# Mutating a Minibinder Against Ribonuclease

Target, ribonuclease: MKKIGSLLAGLMLAVGIMSSPTVQAKGQAGVFDYYLLTLSWSPTFCLTHASNEQCTKGYGFVLHGLWPQYANGGWPQDCPPITALTAQERKYGNTLFPTDALLTHEWSKHGTCSGLGANGYLQAADNALTKVKIPASFQAPTKPLQLTAQQILTAFHQSNPTLAQGSIVAICSGPELSEIRVCMDKNLNAQSCGKAVKTQCRDGNIRVPNVR

Starting binder: MKRRLDLSEDELENLVDEFKEQLYYYHGELPFDENNPEVLRLFREFARDNGVDDEEEIEELFEMFKEFIRRKQ

Here is the predicted structure of the unmutated complex.
């Protein structure tokens, strides 16, 4: 006689589902009109990021990004598929960008919209960099420069006689020079920025902090 | 005399996107937060760098930014 009921007490682990914020795509990969090559003046960046790893390297201009643009204003961002960089792509990209964090952000945010894939995007950025010669006064100034935006743009055009007039703009953050940007067609030939991309600096002298 | 800013939707979107990129890159990945005093200070600098240097116009541009960002959420 008869009968044992086994009660299986299953321990259910509740796996909490964490919703991550989704990045909203704006635009479609490969659908854009031109590129904007963006060079950051590292000494200005370092005024507010003194502990960042780039700030001990003695950098002048560094690659911020190569940005797909729309002719009438705005730009695409976060274009699917947003893939991770391979180890090889990461190694290559870190020869171009001043930090791995910036490389990763610029690929995810902007490079995915190029329609070239990660390696193709990095090759395009590399090629774009070869087309812009930095004027001697900006390579390693040991004292701050005081220049108007027009004087800065004149110096860049003098060092780059093959870049189209109106292809270069200056970006400021208050009294300091932050960036130089170059408008390029999809073949990476400089073109006029037109109305959509302008110098963003106040009139008069702006400060170019020295290299450390 | 008070002056109304004359910006197309595309021009406004370009300025909004540019300001957010500058907050991200130059200011510690700072999000746009209309109540953060540092965002307000940086916005005034940004407006002046873009040729908007009258205080009433700067305030008008900030209201336009807030409205634009709210519509896109």
């Amino acid at each position: 006689m008869k009968k044992i009921g086994s009660l299986l007490a299953g321990l259910m682990l509740a796996v909490g589902i964490m919703s991550s914020p989704t990045v909203q795509a704006k635009g479609q990969a490969g659908v854009f009109d031109y590129y904007l090559l963006t060079l950051s003046w590292s000494p200005t960046f370092c005024l507010t990021h003194a502990s960042n790893e780039q700030c001990t390297k003695g950098y002048g201009f560094v690659l911020h990004g190569l940005w797909p643009q729309y002719a009438n204003g705005g730009w695409p961002q976060d274009c699917p598929p947003i893939t991770a960089l391979t180890a090889q792509e990461r190694k290559y990209g870190n020869t171009l960008f001043p930090t791995d964090a910036l490389l990763t952000h610029e690929w995810s945010k902007h490079g995915t919209c190029s329609g070239l894939g990660a390696n193709g995007y990095l090759q395009a950025a590399d090629n774009a960099l070869t087309k812009v010669k930095i004027p001697a006064s900006f390579q390693a100034p040991t004292k701050p420069l005081q220049l108007t935006a027009q004087q800065i743009l004149t110096a860049f055009h003098q060092s780059n006689p093959t870049l189209a007039q109106g292809s270069i703009v200056a970006i400021c953050s208050g009294p300091e020079l932050s960036e130089i940007r170059v408008c390029m067609d999809k073949n990476l030939n400089a073109q006029s920025c037109g109305k959509a991309v302008k110098t963003q600096c106040r009139d008069g002298n702006i400060r170019v902090p020295n290299v450390r | 005399m008070k002056r109304r800013l004359d910006l197309s939707e595309d021009e406004l979107e370009n300025l909004v996107d540019e300001f957010k990129e500058q907050l991200y890159y130059y200011h510690g990945e700072l999000p746009f937060d209309e109540n953060n005093p540092e965002v307000l200070r940086l916005f005034r600098e940004f407006a002046r760098d873009n040729g908007v240097d009258d205080e009433e116009e700067i305030e008008e541009l900030f209201e336009m930014f807030k409205e634009f960002i709210r519509r896109k959420q």

All structures and binding effects described here were computed rather than measured.

## Step 1: D10E

The D10E variant was predicted to engage the target about as strongly as the parent sequence (the best design so far), which was retained. Binder D10, in helix 1, only grazed target N72. Glutamate kept the charge and also brushed target G73, but its extra length found no firm partner.

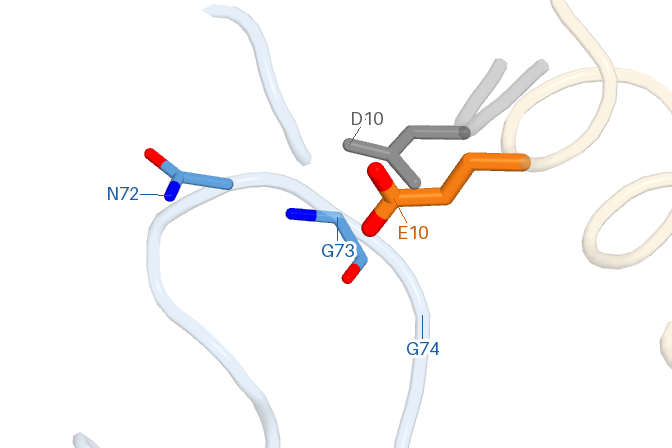
D10E near target N72, G73 and G74, with the old side chain gray, the new one orange and target residues blue. Dashes in these pictures mark polar contacts in a single prediction; only those that persist from model to model count as bonds in the text.

## Step 2: D49L

The D49L mutation weakened predicted binding and was discarded. In helix 2, binder D49 had formed a salt bridge with target R202, hydrogen-bonded to the backbones of G174 and C201, and rested against C172. Leucine merely packed against C201 and R202. Nonpolar contact apparently could not replace that polar network.

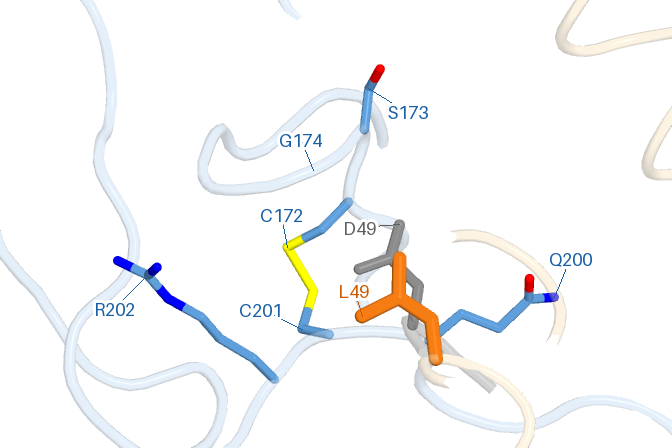
D49L with target C172, G174, C201 and R202.

## Step 3: V39I

V39I made no appreciable change to predicted binding and was not adopted. Neither valine nor the slightly larger isoleucine made steady contact with the target from this helix 2 position.

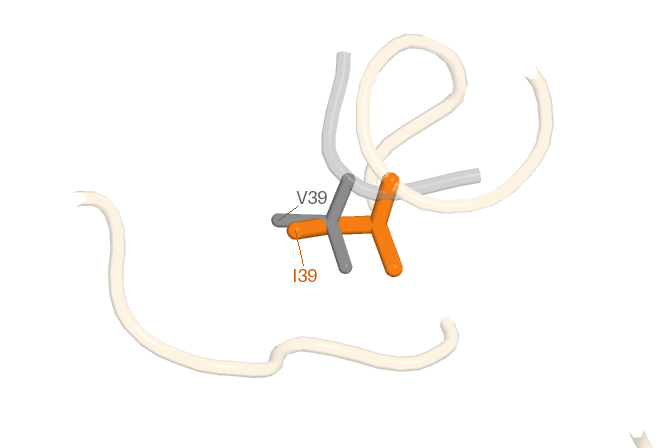
V39I, with no target residue close enough to be drawn.

## Step 4: N50Q

For predicted binding, N50Q was neutral, so asparagine stayed. At this helix 2 position, both side chains hydrogen-bonded to target Q200 and packed against it. The amide seemed to serve equally well at either length.

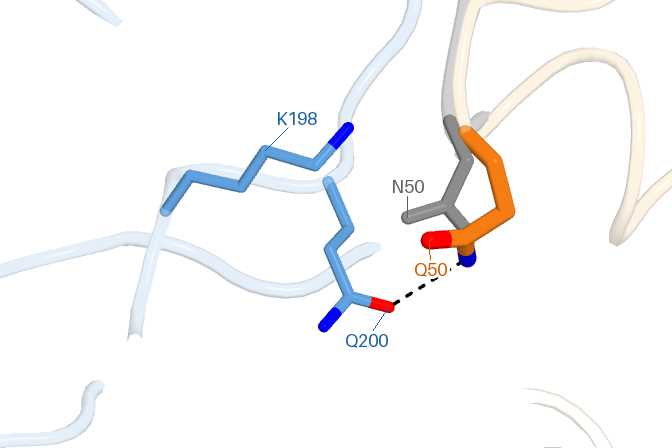
N50Q with target K198 and Q200.

## Step 5: F46V

The F46V variant was expected to bind far less avidly than the parent sequence and was rejected. Binder F46, in helix 2, had only slight contact with target Q200, yet the variant could not be placed reliably on the target. The contacts did not explain this; the large ring may have supported the binder's own fold.

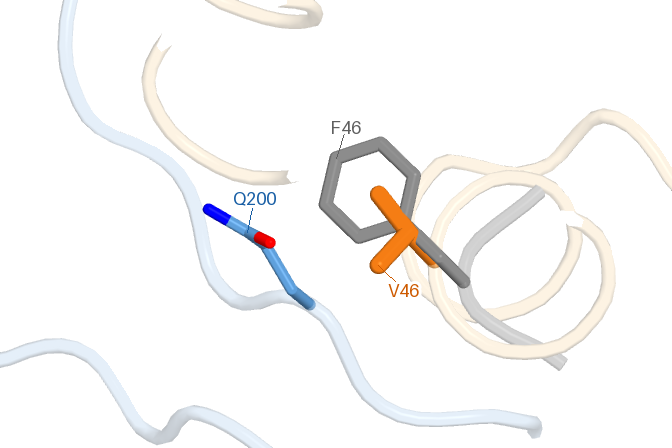
F46V laid onto the earlier design's pose, beside target Q200.

## Step 6: N14L + Y26G

N14L + Y26G was flagged as probably far looser than the parent sequence and was dropped. No dependable binding arrangement emerged.

Both mutations lay in helix 1. Binder N14 had hydrogen-bonded to the backbone of target G74, which a leucine side chain cannot do. Binder Y26 had packed against target F45, S178 and E179 and hydrogen-bonded to S40, T48, S178 and E179. Glycine removed that whole side chain and also tends to destabilize helices. Y26G was thus a plausible cause, but it was not tested alone.

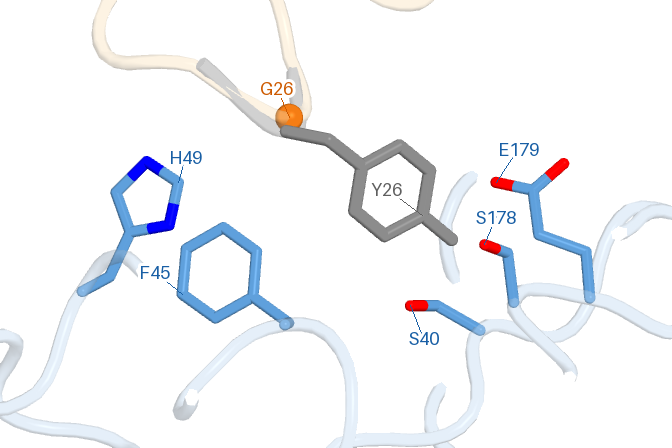
Y26G laid onto the earlier design's pose, among target S40, F45, S178 and E179.

## Step 7: N14Q

The N14Q variant was predicted to engage the target far more strongly and became the parent sequence. Glutamine preserved the hydrogen bond to the backbone of target G74 and added packing against G73 and A196.

Along helix 1, binder D10 now packed against target N72, E13 rested on G74, and D17 gained a hydrogen bond to the backbone of W75. One extra methylene group appeared to seat this stretch of helix more snugly on the target loop.

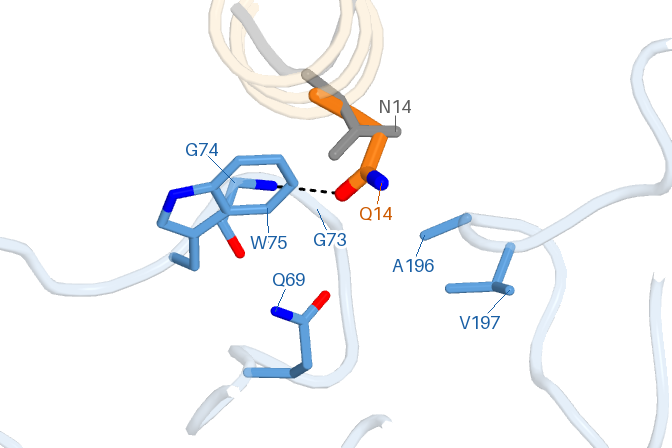
N14Q with target G73, G74, W75 and A196.

## Step 8: Q22K

The Q22K mutation left predicted binding essentially unchanged and was not kept. Glutamine and lysine both only skimmed target C172 and S173 from helix 1, and the added positive charge formed no salt bridge.

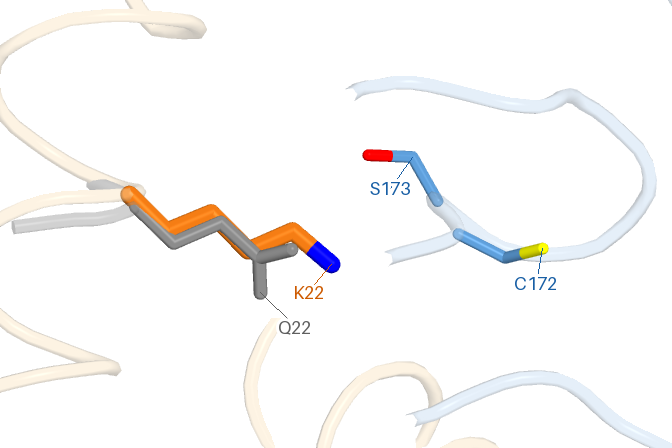
Q22K beside target C172 and S173.

## Step 9: E11W + D17F

E11W + D17F gave a far worse predicted binder and was discarded. In helix 1, binder E11 had hardly reached target N72, whereas tryptophan packed against A196. Binder D17 had formed a salt bridge with target K26 and hydrogen bonds to Q77 and the W75 backbone; phenylalanine only packed against W75 and Q77. Binder E13 also lost its salt bridge to K26.

Two bulky rings may have fitted this polar edge poorly, although their effects could not be separated.

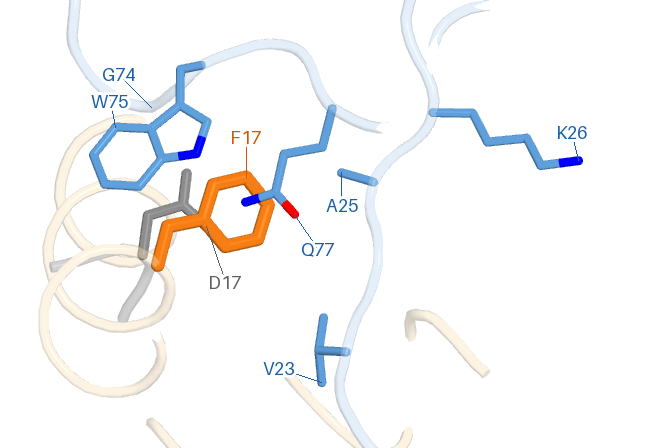
D17F with target K26, W75 and Q77.

## Step 10: Q14T + E18H

For predicted binding, Q14T + E18H was detrimental, and the pair was rejected. In helix 1, threonine retained the contacts of binder Q14 with target G74 and A196 but lost G73. Histidine packed against target W75 as binder E18 had, but replaced the salt bridge to R181 with a hydrogen bond. Binder D17 also lost its bond to target Q77.

New contacts, including a salt bridge from binder E11 to target K195, did not compensate. Either the shorter reach at 14 or the lost charge at 18 could have been responsible.

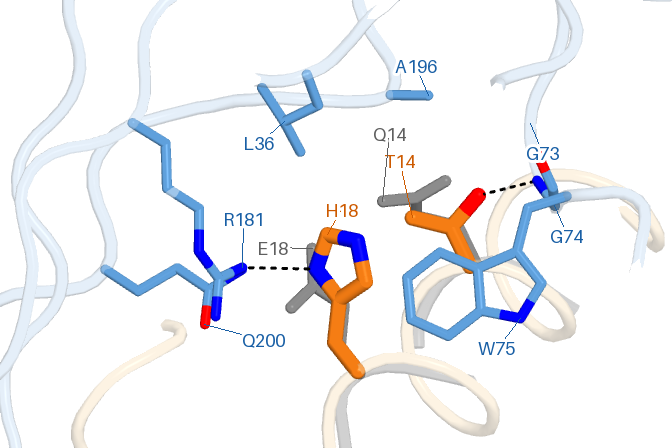
Q14T + E18H with target G73, G74, W75, R181 and A196.

## Step 11: Y24L + Y25N

The Y24L + Y25N variant was expected to bind far less avidly than the parent sequence and was set aside. Its position on the target could not be modelled with confidence.

Binder Y24, in helix 1, had packed against and hydrogen-bonded to target H105, while Y25 lay against S40, F45, H64 and L102. Leucine offered no side-chain hydrogen bond, and asparagine put a small polar group on a partly hydrophobic patch. Either change, or their combination, might have explained the loss.

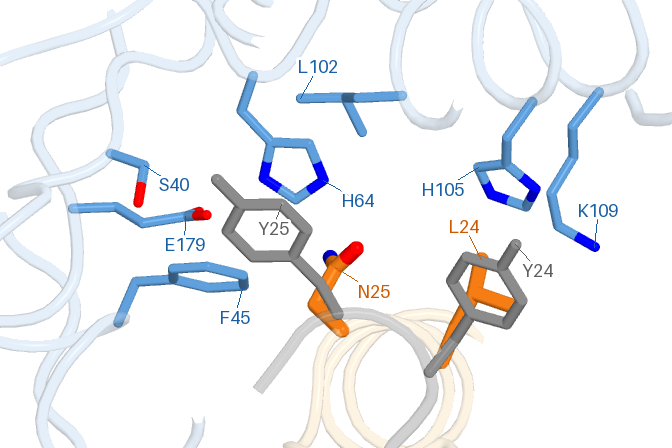
Y24L + Y25N laid onto the earlier design's pose, near target S40, F45, H64, L102 and H105.

## Step 12: D10G + G28N

D10G + G28N emerged as probably tighter and became the parent sequence, with Q14 retained. Binder D10 had packed against target N72, whereas glycine only lightly approached N72, G73 and G74. In the loop after helix 1, binder G28 had hydrogen-bonded to target H49 through its backbone; asparagine did so with its side chain.

Glycine may have made room for the target loop, or the amide may have suited H49 better. Neither mutation could be credited alone.

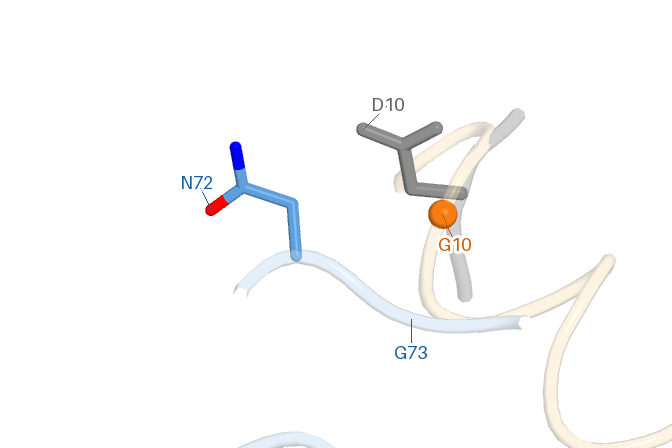
D10G beside target N72 and G73.

## Step 13: E21Y

The E21Y variant was predicted to engage the target far less strongly than the parent sequence and was abandoned. Binder E21, in helix 1, had hydrogen-bonded to target H64 and packed against W67 and W75, despite lying near the like-charged E106. Tyrosine removed that charge but yielded no credible docked structure. Its ring was probably too bulky for the site or unable to reproduce the bond to H64.

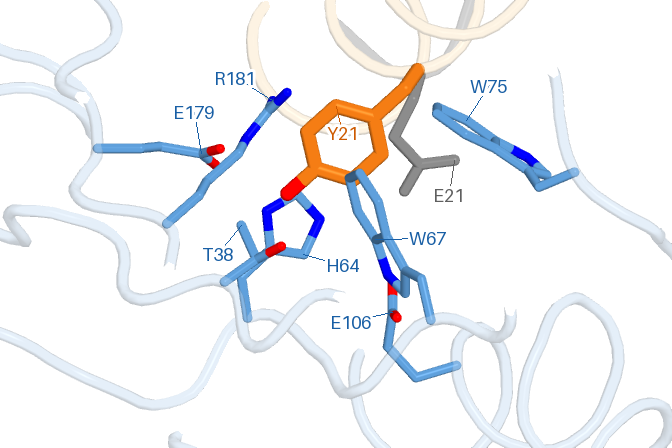
E21Y laid onto the earlier design's pose, among target H64, W67, W75 and E106.

## Step 14: Y25V

The Y25V mutation left predicted binding about the same and was not adopted. Valine kept the packing against target H64 and L102 but no longer reached S40 or F45. Binder Y24 lost its hydrogen bond to target H105 and Y26 exchanged some of its bonds, while Q14 gained one to target Q69 and E45 formed a salt bridge with R202.

A smaller hydrophobic residue therefore seemed sufficient here, and losing this ring alone was unlikely to explain step 11.

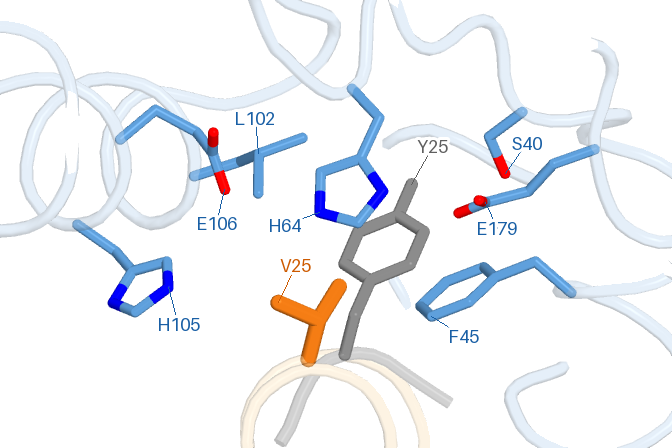
Y25V with target S40, F45, H64 and L102.

## Step 15: D17L

D17L produced no clear change in predicted binding, so aspartate stayed. Leucine gave up the polar bonds to target K26, W75 and Q77 and packed against G74 and W75. Binder E13 lost its salt bridge to K26, but G10 and Q14 gained hydrogen bonds to target G74 and Q69, respectively.

The salt bridges to K26 thus looked dispensable in this background, suggesting that step 9 owed more to the bulk of F17, to W11, or to both.

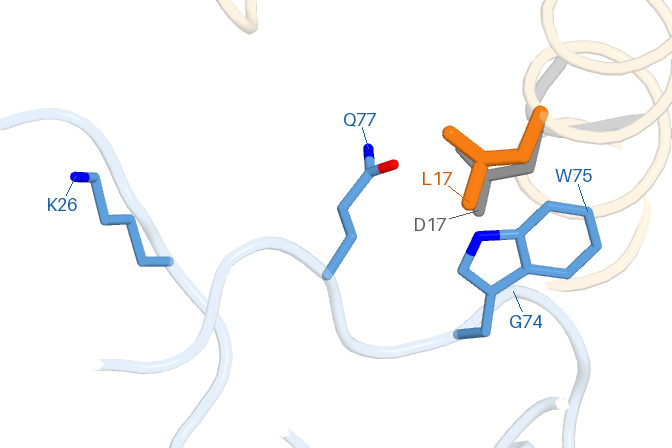
D17L with target K26, G74, W75 and Q77.

## Step 16: Q22K + Y24E

For predicted binding, Q22K + Y24E was neutral and was not carried forward. Binder Q22 by now hydrogen-bonded to target S173; lysine kept that bond and added one to the C172 backbone. Glutamate at 24 preserved both the packing and the hydrogen bond to target H105, and it joined binder E21 in forming new salt bridges to K109. The extra bonds brought no net gain, perhaps because exposed charges interact nearly as well with water.

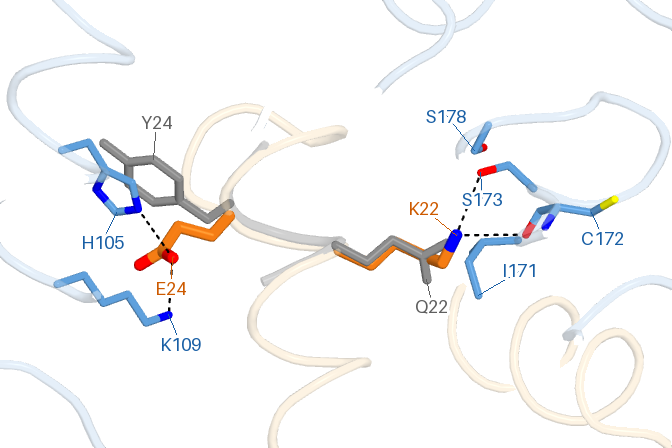
Q22K + Y24E with target H105, K109, C172 and S173.

## Step 17: E13D + E45D

The E13D + E45D variant was expected to bind about as well as the parent sequence, which was retained. In helix 1, aspartate at 13 kept the salt bridge to target K26 and the packing against G74. In helix 2, aspartate at 45 traded packing against target G174 for a salt bridge to R202. Binder Y25 and N28 also gained contacts around target T48 and H49. Shortening both acids seemed to rearrange the interface without strengthening it.

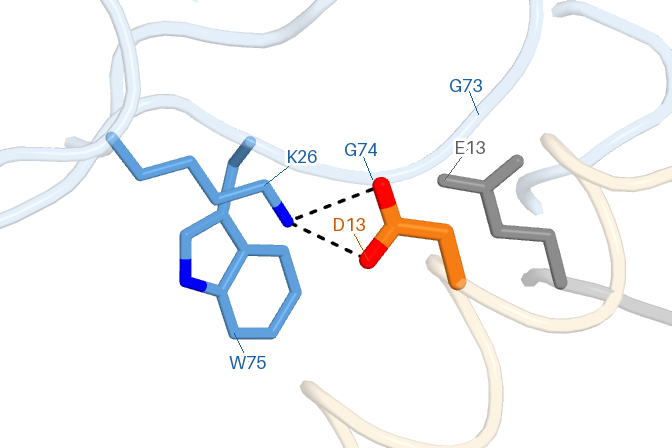
E13D with target K26, G73, G74 and W75.

## The resulting design: D10G + N14Q + G28N

The best design came from step 12. It was predicted to bind far better than the starting binder, with a confidently modelled interface.

Final binder: MKRRLDLSEGELEQLVDEFKEQLYYYHNELPFDENNPEVLRLFREFARDNGVDDEEEIEELFEMFKEFIRRKQ

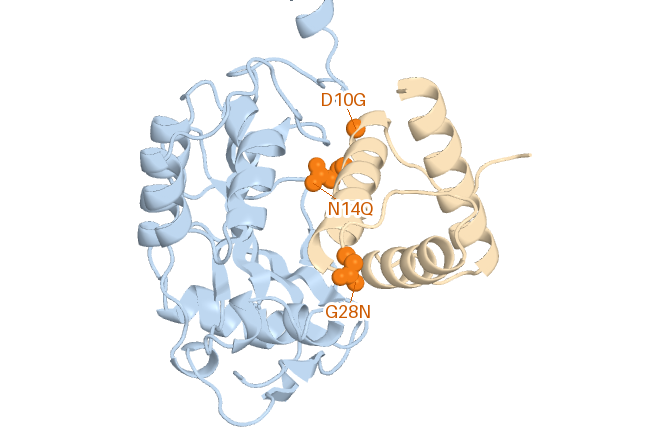
The final complex, with the target pale blue, the binder pale orange and side chains that differ from the start shown as orange spheres.

## What the target wants from a binder

The predictions favored an interface carried mainly by helix 1. Glutamine at binder position 14, long enough to pack while hydrogen-bonding to the target G74 backbone, gave the clearest gain. Glutamate was much preferred to tyrosine at 21, facing target H64. Results from paired mutations also supported, less directly, an acid at 18 for target R181, tyrosine at 26 against F45 and E179, and glycine at 10 combined with asparagine at 28. In helix 2, the predictions favored aspartate at 49 for target R202 and phenylalanine at 46, possibly for the fold.

Other binder positions were more permissive: tyrosine or valine served at 25, aspartate or leucine at 17, and either amide at 50. Position 24 accepted tyrosine or, alongside K22, glutamate, both of which hydrogen-bonded to target H105.

The predictions argued against leucine at 49, valine at 46 and tyrosine at 21. They also disfavored adding aromatic rings at both 11 and 17, and combining leucine at 24 with asparagine at 25. Additional salt bridges did not by themselves ensure better predicted binding.